Substitutions in a nanobody against a cofactor biosynthesis protein

The target is a dinitrogenase iron-molybdenum cofactor biosynthesis protein from Eubacteriales, or possibly one domain of it. Its site spans helices, a strand and neighbouring loops, and the binder is a 124-residue nanobody. Every structure and binding effect here is computed rather than measured.

Target sequence: MTYRVALASSDGIVVNRHFGKSEKFQIYEVNDEHEAKFIEERENTPSCQEFEHSEEALLKTIKVIKDCRVVFVSRIGAGAYDELRRHGIEAFEMVREVNEIIEKLKKTNIKYLS

Starting nanobody: QVQLQESGGGLVQAGGSLRLSCAASGRSISDYGTGWFRQAPGKEREFVAAVDGRFGNTYYADSVKGRFTISRDNAKNTVFLQMNSLKPEDTAVYYCAGGAKLGGPLSEEFYDYWGKGTQVTVSS

Predicted complex (target, then binder):
């Protein structure tokens, strides 16, 4: 089973961005043979700005990562979390190094994601 | 900083009930996800149930769904596992675990804090 992972990171090293404020997502691909590879960095226009929330902007951000099964962020609001789950994406709040998270995922059976 | 201590284990007849408690210290359980894992002799430790710290969503392994209920009391900083309709297959050491997470990963690799475990024995 192969799946994609999005990580909200400003520097590609640490998951350090709130989902709604993330300008970049690191995309990795992980399989059930304990392998992982970096795919690309995806640009995003943040959905949570100082002006006001936009459902259209939230859906645009979700579209950026719609091929991913999971997303790692430093923080996420209840509304965004619910919307991600409706799109089959499980969100995790975790401030850690990207490589640490990927190594742990290589050891994980993700059958719970359904 | 976080320490977890399980209690409530013991010997019970098949069909009976037990309630496990996990007393947490250091940080509020509303700030991290908590869960229960179990390990039977000669087997790998397996996921049982979890509740996330942010929204209170609960997750259950298929083998316990409908029989076990995870809950928490934030004022007492304690997580509970109510185990009903117990079967001999539920015999194991039960561990309370905590991690900085939202959602429901089943892998123990994402849990940073672990209790010492409490034995549950279900006799036929």
């Amino acid at each position: 089973m192969t799946y994609r992972v999005a990580l909200a990171s400003s520097d590609g090293i640490v998951v350090n961005r709130h989902f709604g404020k993330s300008e970049k997502f690191q995309i990795y691909e992980v399989n059930d043979e304990h392998e992982a590879k970096f795919i690309e960095e995806r640009e995003n226009t943040p959905s949570c700005q100082e002006f006001e929330h936009s459902e259209e902007a939230l859906l645009k951000t979700i579209k950026v990562i719609k091929d991913c099964r999971v997303v790692f962020v430093s923080r996420i609001g209840a509304g965004a979390y619910d919307e991600l789950r409706r799109h089959g994406i499980e969100a995790f709040e975790m401030v850690r190094e990207v490589n640490e998270i990927i190594e742990k995922l290589k050891k994980t059976n993700i059958k719970y994601l359904s | 900083q976080v320490q977890l201590q399980e209690s409530g284990g013991g010997l019970v007849q098949a069909g009976g009930s037990l309630r496990l408690s996990c007393a947490a210290s250091g940080r509020s359980i509303s700030d991290y996800g908590t869960g229960w894992f179990r390990q039977a002799p000669g087997k790998e430790r397996e996921f049982v149930a979890a509740v996330d710290g942010r929204f209170g969503n609960t997750y259950y392994a298929d083998s316990v769904k409908g029989r076990f209920t995870i809950s928490r009391d934030n004022a007492k900083n304690t997580v509970f596992l109510q185990m009903n309709s117990l079967k001999p297959e539920d015999t194991a050491v039960y561990y309370c675990a905590g991690g900085a997470k939202l959602g429901g990963p089943l892998s123990e690799e994402f849990y940073d804090y672990w209790g010492k475990g409490t034995q549950v024995t279900v006799s036929s």

Numbering runs sequentially along each chain, with no antibody scheme. Residues belong to the nanobody unless marked as the target's.

1. In CDR3, L102 rests against target Y81 and E93, while E109 contacts target K104 and K107. Would L102Y with E109I leave binding unaffected? Prediction: No, binding would drop. No reliable pose emerges, so neither substitution can be singled out, and the starting design remains the current lead.

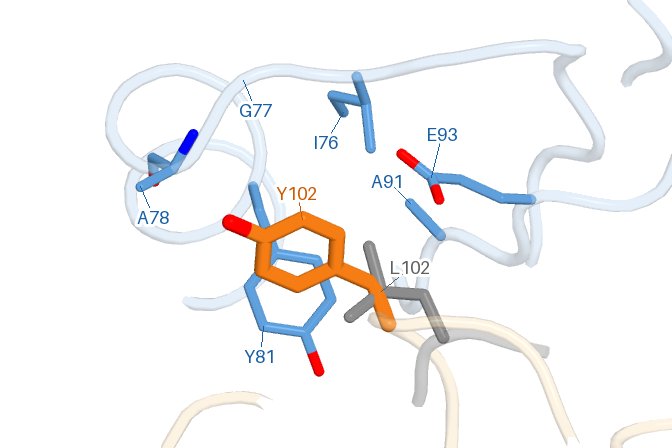
L102Y near target Y81 and E93, with the old side chain gray, the new one orange and target residues blue. These views use one predicted model apiece and draw its polar contacts as dashes; the text goes by what most predictions agree on, which may be fewer bonds.

2. F55 in CDR2 lies against target A78 and Y81, and P105 in CDR3 against target Y112. Would F55G with P105G bind any differently from the current lead? Prediction: Yes, far more weakly. The pose is uncertain. Glycines remove packing surface and loosen loops, and either effect could matter.

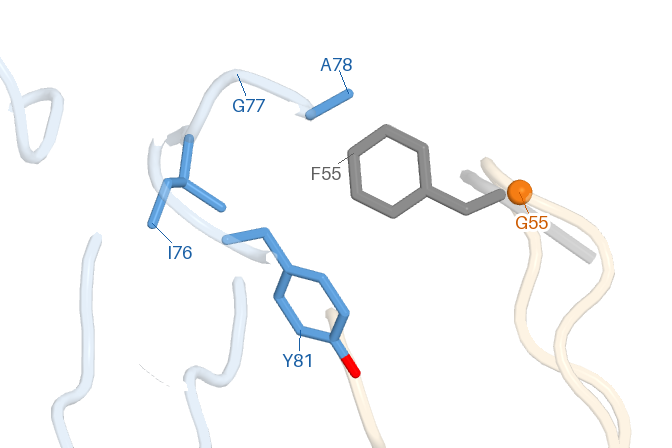
F55G overlaid on the earlier pose, near target A78 and Y81.

3. In CDR3, K101 grazes target E93, S107 hydrogen-bonds to target T108, and F110 nestles among target M94, K104 and L105. Can K101G, S107N and F110S be made without losing binding? Prediction: No, binding likely drops sharply. No dependable pose results. Losing the aromatic ring is a plausible cause, though it is not isolated.

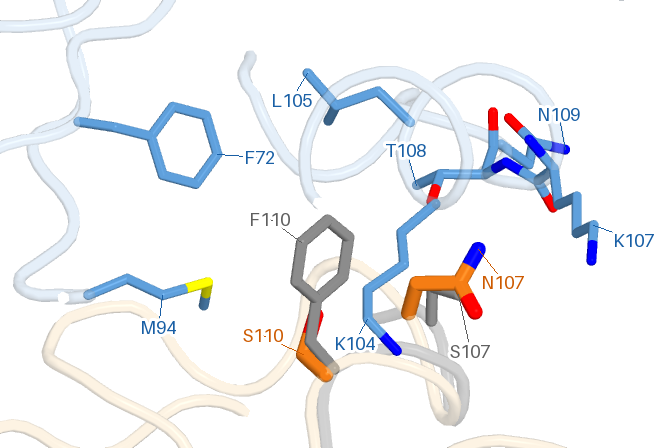
F110S and S107N overlaid on the earlier pose, near target M94, K104, L105 and T108.

4. A100 in CDR3 only brushes target E93 and M94. Does A100R hurt binding? Prediction: No, it is essentially neutral, and it is not kept. The arginine lies against target R96, where repulsion between like charges may cancel the added contact.

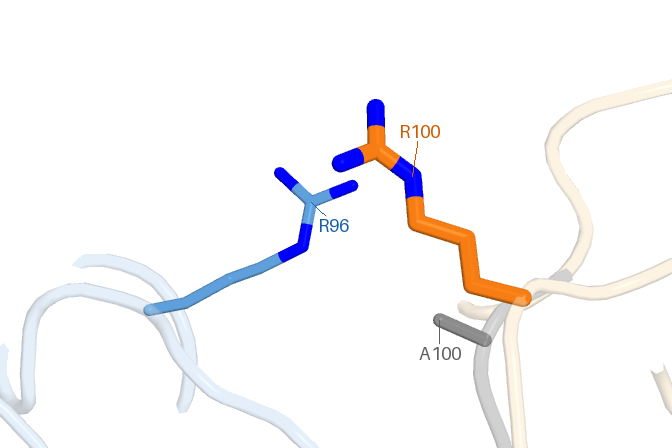
A100R beside target R96.

5. D31 and Y32 in CDR1 make no lasting contact with the target. Is D31E with Y32F enhancing, neutral or detrimental for affinity? Prediction: Enhancing, and both join the current lead. Neither new residue holds a target contact, so the contacts do not explain the gain.

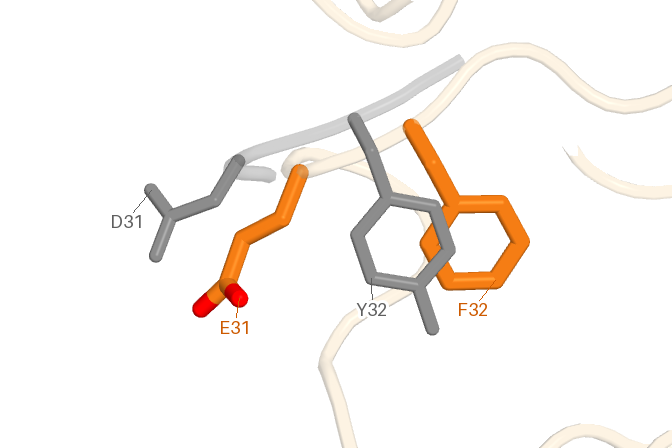
D31E and Y32F, with no target residue close enough to draw.

6. R54 in CDR2 forms a salt bridge with target E93 and a hydrogen bond to the backbone of target I76. L106 in CDR3 leans on target F72 and F92. Would R54W with L106Y leave binding unaffected? Prediction: No, binding would fall steeply. The binder cannot be placed reliably. Tryptophan cannot replace the salt bridge, and tyrosine may also fit poorly.

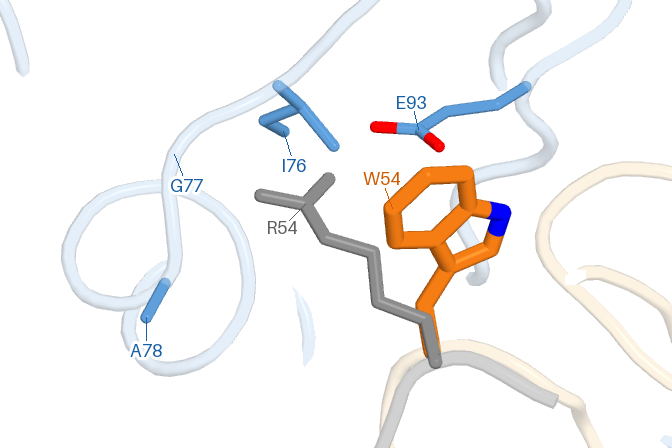
R54W overlaid on the earlier pose, near target I76 and E93.

7. F55 covers target A78 and Y81, while P105 now only skims target T108, Y112 and L113. Would F55G with P105A bind any differently? Prediction: Yes, far more weakly, with no trustworthy pose. F55G is shared with trial 2, which casts suspicion on the missing ring, although both trials also remove the proline.

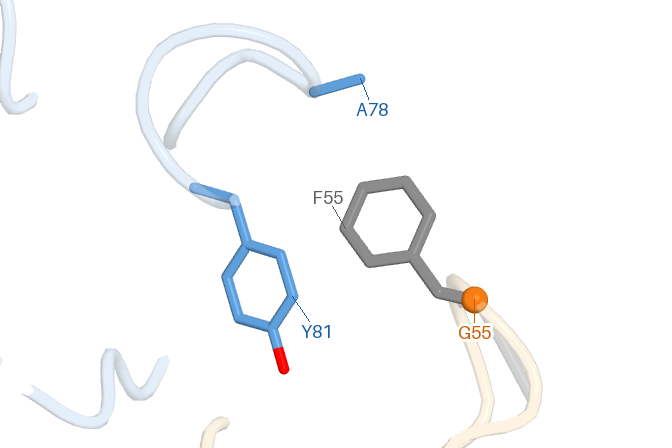
F55G superimposed on the earlier pose, beside target A78 and Y81.

8. D112 in CDR3 forms a salt bridge with target R96. Can D112I be made without losing binding? Prediction: No, binding likely drops sharply. The pose is unresolved, but this lone substitution suggests that a negative charge facing target R96 is important.

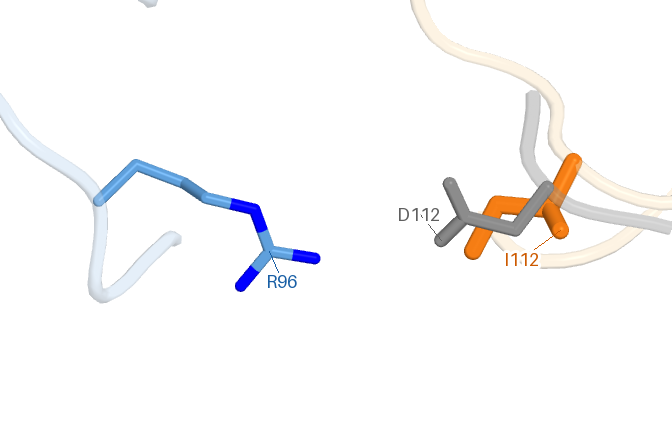
D112I beside target R96.

9. N57 in CDR2 hydrogen-bonds to target Y81, E109 touches target K104 and pairs with target K107, and Y111 in CDR3 has no steady partner. Do N57G, E109D and Y111F together hurt binding? Prediction: Yes, binding suffers greatly. G57 and D109 scarcely reach the target, F111 stays out of contact, and G104 loses its backbone hydrogen bond to target E90. The lost polar links probably outweigh new packing by Y59 and K101.

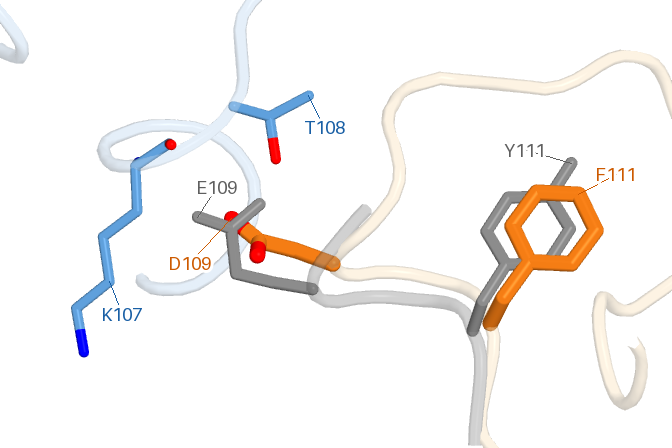
E109D and Y111F near target K107 and T108, with the old binder laid onto the new pose.

10. F55 meets target A78 and Y81, and F110 sits among target M94, I101, K104 and L105. Is F55S with F110Y enhancing, neutral or detrimental? Prediction: Strongly detrimental. No reliable pose is found. Serine gives up a ring and tyrosine brings a hydroxyl into largely nonpolar surroundings, so either could be responsible.

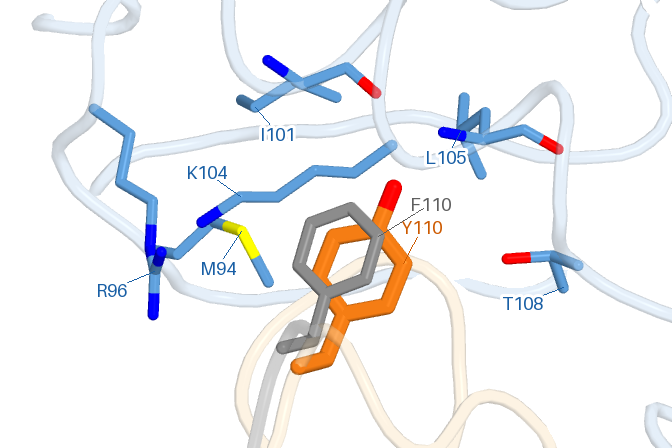
F110Y overlaid on the earlier pose, among target M94, I101, K104 and L105.

11. P105 makes only glancing contact with target T108, Y112 and L113. Would P105L leave binding unaffected? Prediction: No, binding would rise, and P105L joins the current lead. The leucine has no steady target contact, but L106 gains target Y112 and F110 gains target F72 and F92. Meanwhile F47 leaves target Y112, and Y59 and G104 lose hydrogen bonds to target E90. Replacing proline may let CDR3 settle differently.

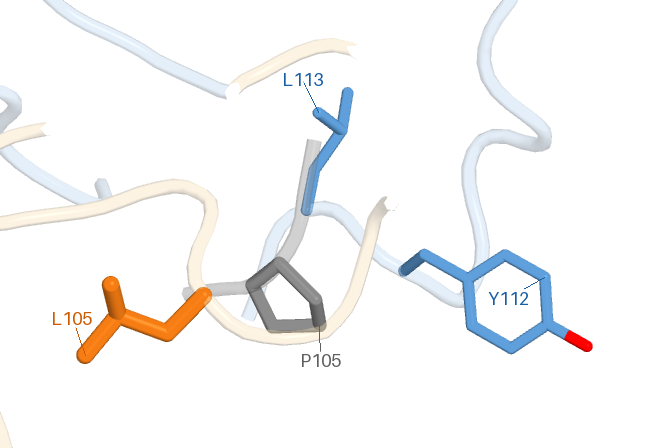
P105L near target Y112 and L113.

12. F55 lies over target G77, A78 and Y81, G103 in CDR3 brushes target A91 and F92, and D112 pairs with target R96. Would F55N, G103S and D112S together bind any differently? Prediction: Yes, far more weakly. The pose is uncertain. Given trial 8, losing the salt bridge might suffice, though the other substitutions may contribute.

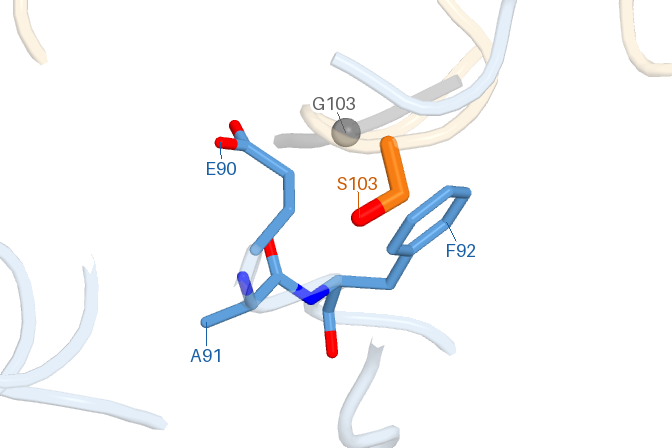
G103S overlaid on the earlier pose, near target E90, A91 and F92.

13. F55 contacts target G77, A78 and Y81. L102 presses on target Y81 and E93, sharing a backbone-to-backbone hydrogen bond with the latter. Can F55W and L102N be made without losing binding? Prediction: No, binding likely falls steeply. W55 keeps target A78 and Y81, while N102 bonds to the backbone of target E93 but leaves target Y81. Lost nonpolar cover on that tyrosine, or the bulkier ring, may be the cost.

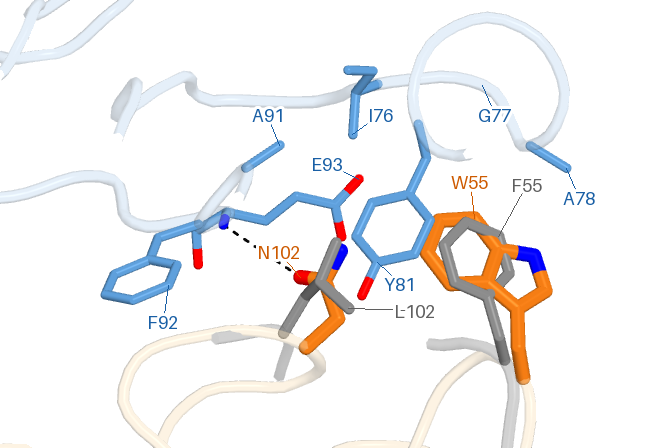
L102N and F55W near target A78, Y81 and E93.

14. L106 rests on target Y112. Does L106I hurt binding? Prediction: Yes, binding suffers. Isoleucine touches the same residue, so the contacts leave this unexplained. Branching nearer the backbone may suit the loop less well.

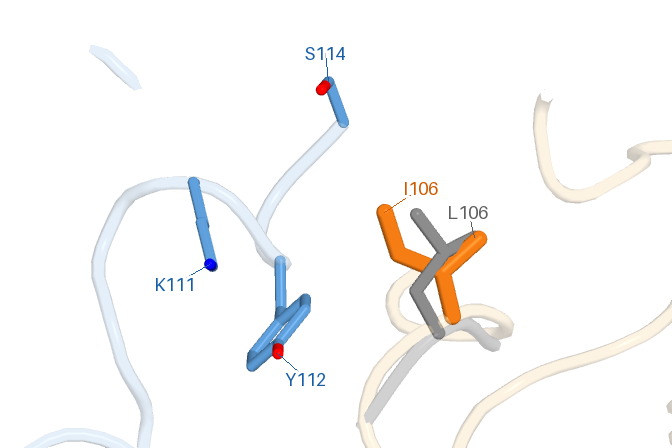
L106I near target K111, Y112 and S114.

15. F110 is surrounded by target F72, F92, M94, K104, L105 and T108. Is F110R enhancing, neutral or detrimental? Prediction: Detrimental. Arginine retains only target F92, while L106 loses its packing and S107 and E109 lose hydrogen bonds. A charged side chain probably suits this largely hydrophobic patch poorly and unsettles its neighbours.

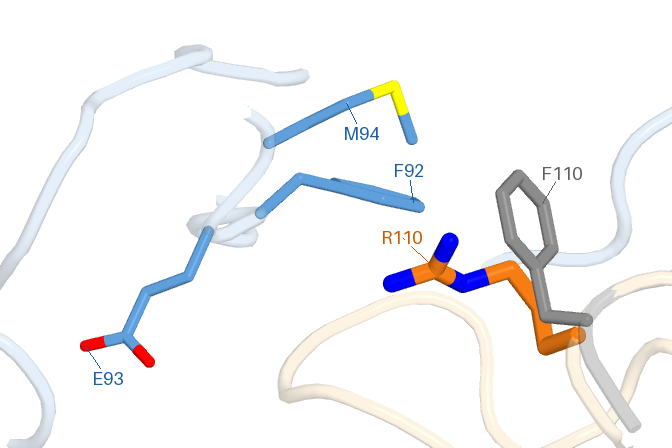
F110R near target F92, E93 and M94, with the old binder laid onto the new pose.

16. Y59 in CDR2 grazes target Y81 and S114, while F110 occupies the patch around target M94. Would Y59D with F110G leave binding unaffected? Prediction: No, binding would drop sharply. No dependable pose remains. Vacating the patch is a likely cause, although Y59D is not tested alone.

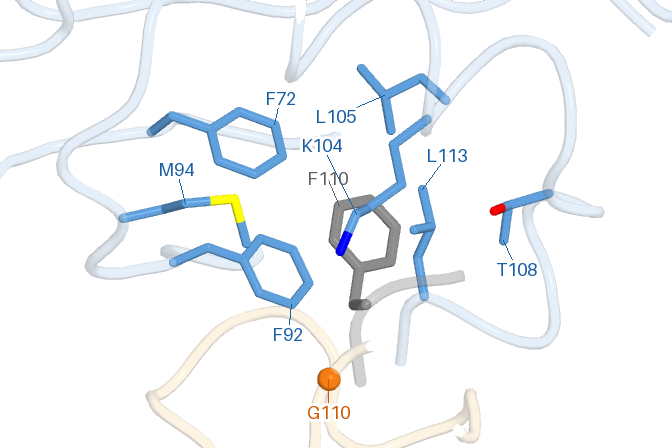
F110G among target F72, F92, M94 and L105.

17. D52 in CDR2 has no steady target partner, F55 covers target G77, A78 and Y81, and K101 skims target E93. Would D52N, F55L and K101A together bind any differently? Prediction: Yes, far more weakly. N52 stays out of contact, L55 keeps target A78 and Y81, and A101 settles against target E93. These modest shifts do not explain so large a loss.

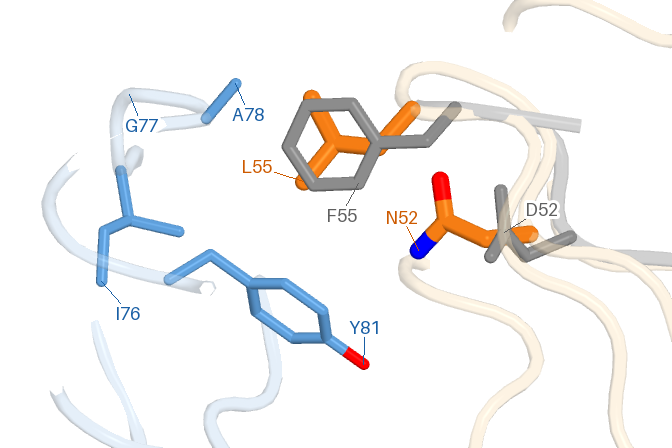
F55L and D52N, with target G77, A78 and Y81.

18. The nanobody's L105 has no lasting target contact, while E109 lies against target K107 and bonds through its backbone to target K104. Can L105G and E109D be made without losing binding? Prediction: No, binding likely drops sharply. G105 makes no steady contact, and D109 keeps only the backbone bond. S107 loses its hydrogen bond and F110 some packing, so a looser loop or shorter side chain may disturb this stretch.

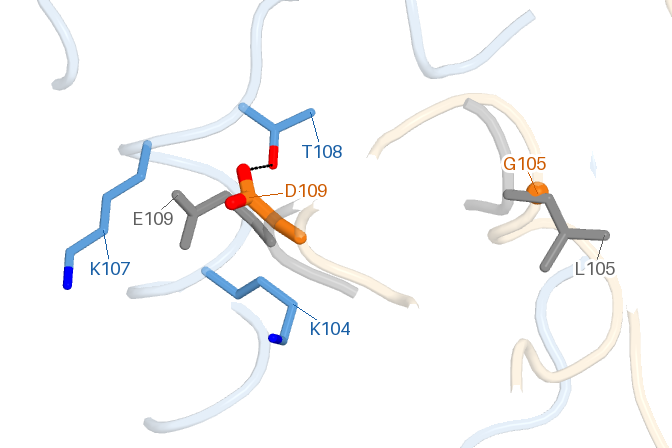
E109D and L105G, with target K104, K107 and T108.

19. A100 brushes target E93 and M94, L106 rests on target Y112, and E109 contacts target K104 and K107. Are A100P, L106Q and E109W together enhancing, neutral or detrimental? Prediction: Enhancing, and all three join the current lead. P100 fits against target M94, Q106 keeps target Y112, and W109 retains the old contacts while adding a hydrogen bond to the backbone of target K107. N57 bonds to target Y81, and F110 trades some packing for a backbone bond to target R96. Added hydrogen bonds and a stiffer loop may help, but no substitution is isolated.

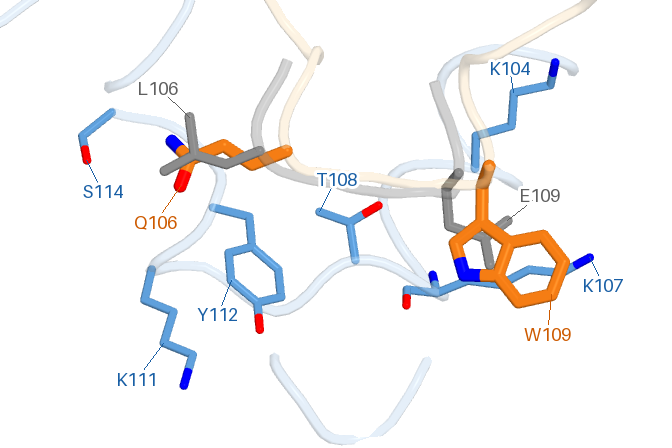
E109W and L106Q near target K104, K107 and Y112.

The best design overall comes from trial 19 and carries D31E, Y32F, A100P, P105L, L106Q and E109W. It is predicted to bind far better than the start, with a confidently modelled interface.

Final nanobody: QVQLQESGGGLVQAGGSLRLSCAASGRSISEFGTGWFRQAPGKEREFVAAVDGRFGNTYYADSVKGRFTISRDNAKNTVFLQMNSLKPEDTAVYYCAGGPKLGGLQSEWFYDYWGKGTQVTVSS

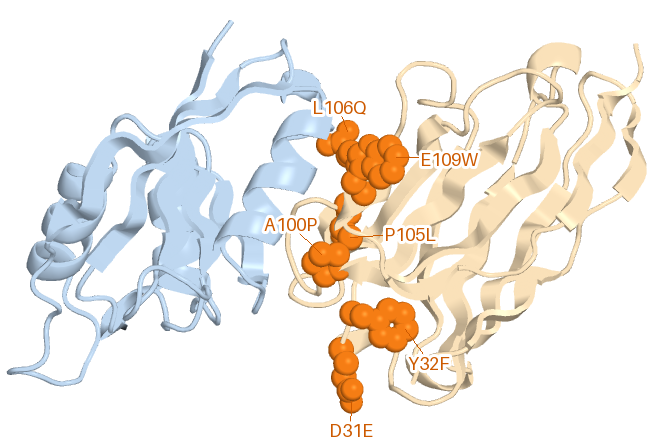
The final complex, with the target pale blue, the binder pale orange and side chains that differ from the start as orange spheres.

The predictions favor an acidic side chain at nanobody position 112, facing target R96, and phenylalanine at 110, against target M94, K104 and L105. Single substitutions support both. On evidence from combined substitutions, they also favor keeping R54 paired with target E93, the nonpolar F55 and L102 against target Y81, and the hydrogen bonds of N57 and S107.

Predicted gains come from around these anchors: leucine at 105, E31 with F32, and P100 with Q106 and W109. Position 109 therefore need not be acidic. The predictions argue against isoleucine at 106 or 112 and arginine at 110. Less certainly, they discourage aspartate at 109, small residues at 110 and every replacement tried for F55.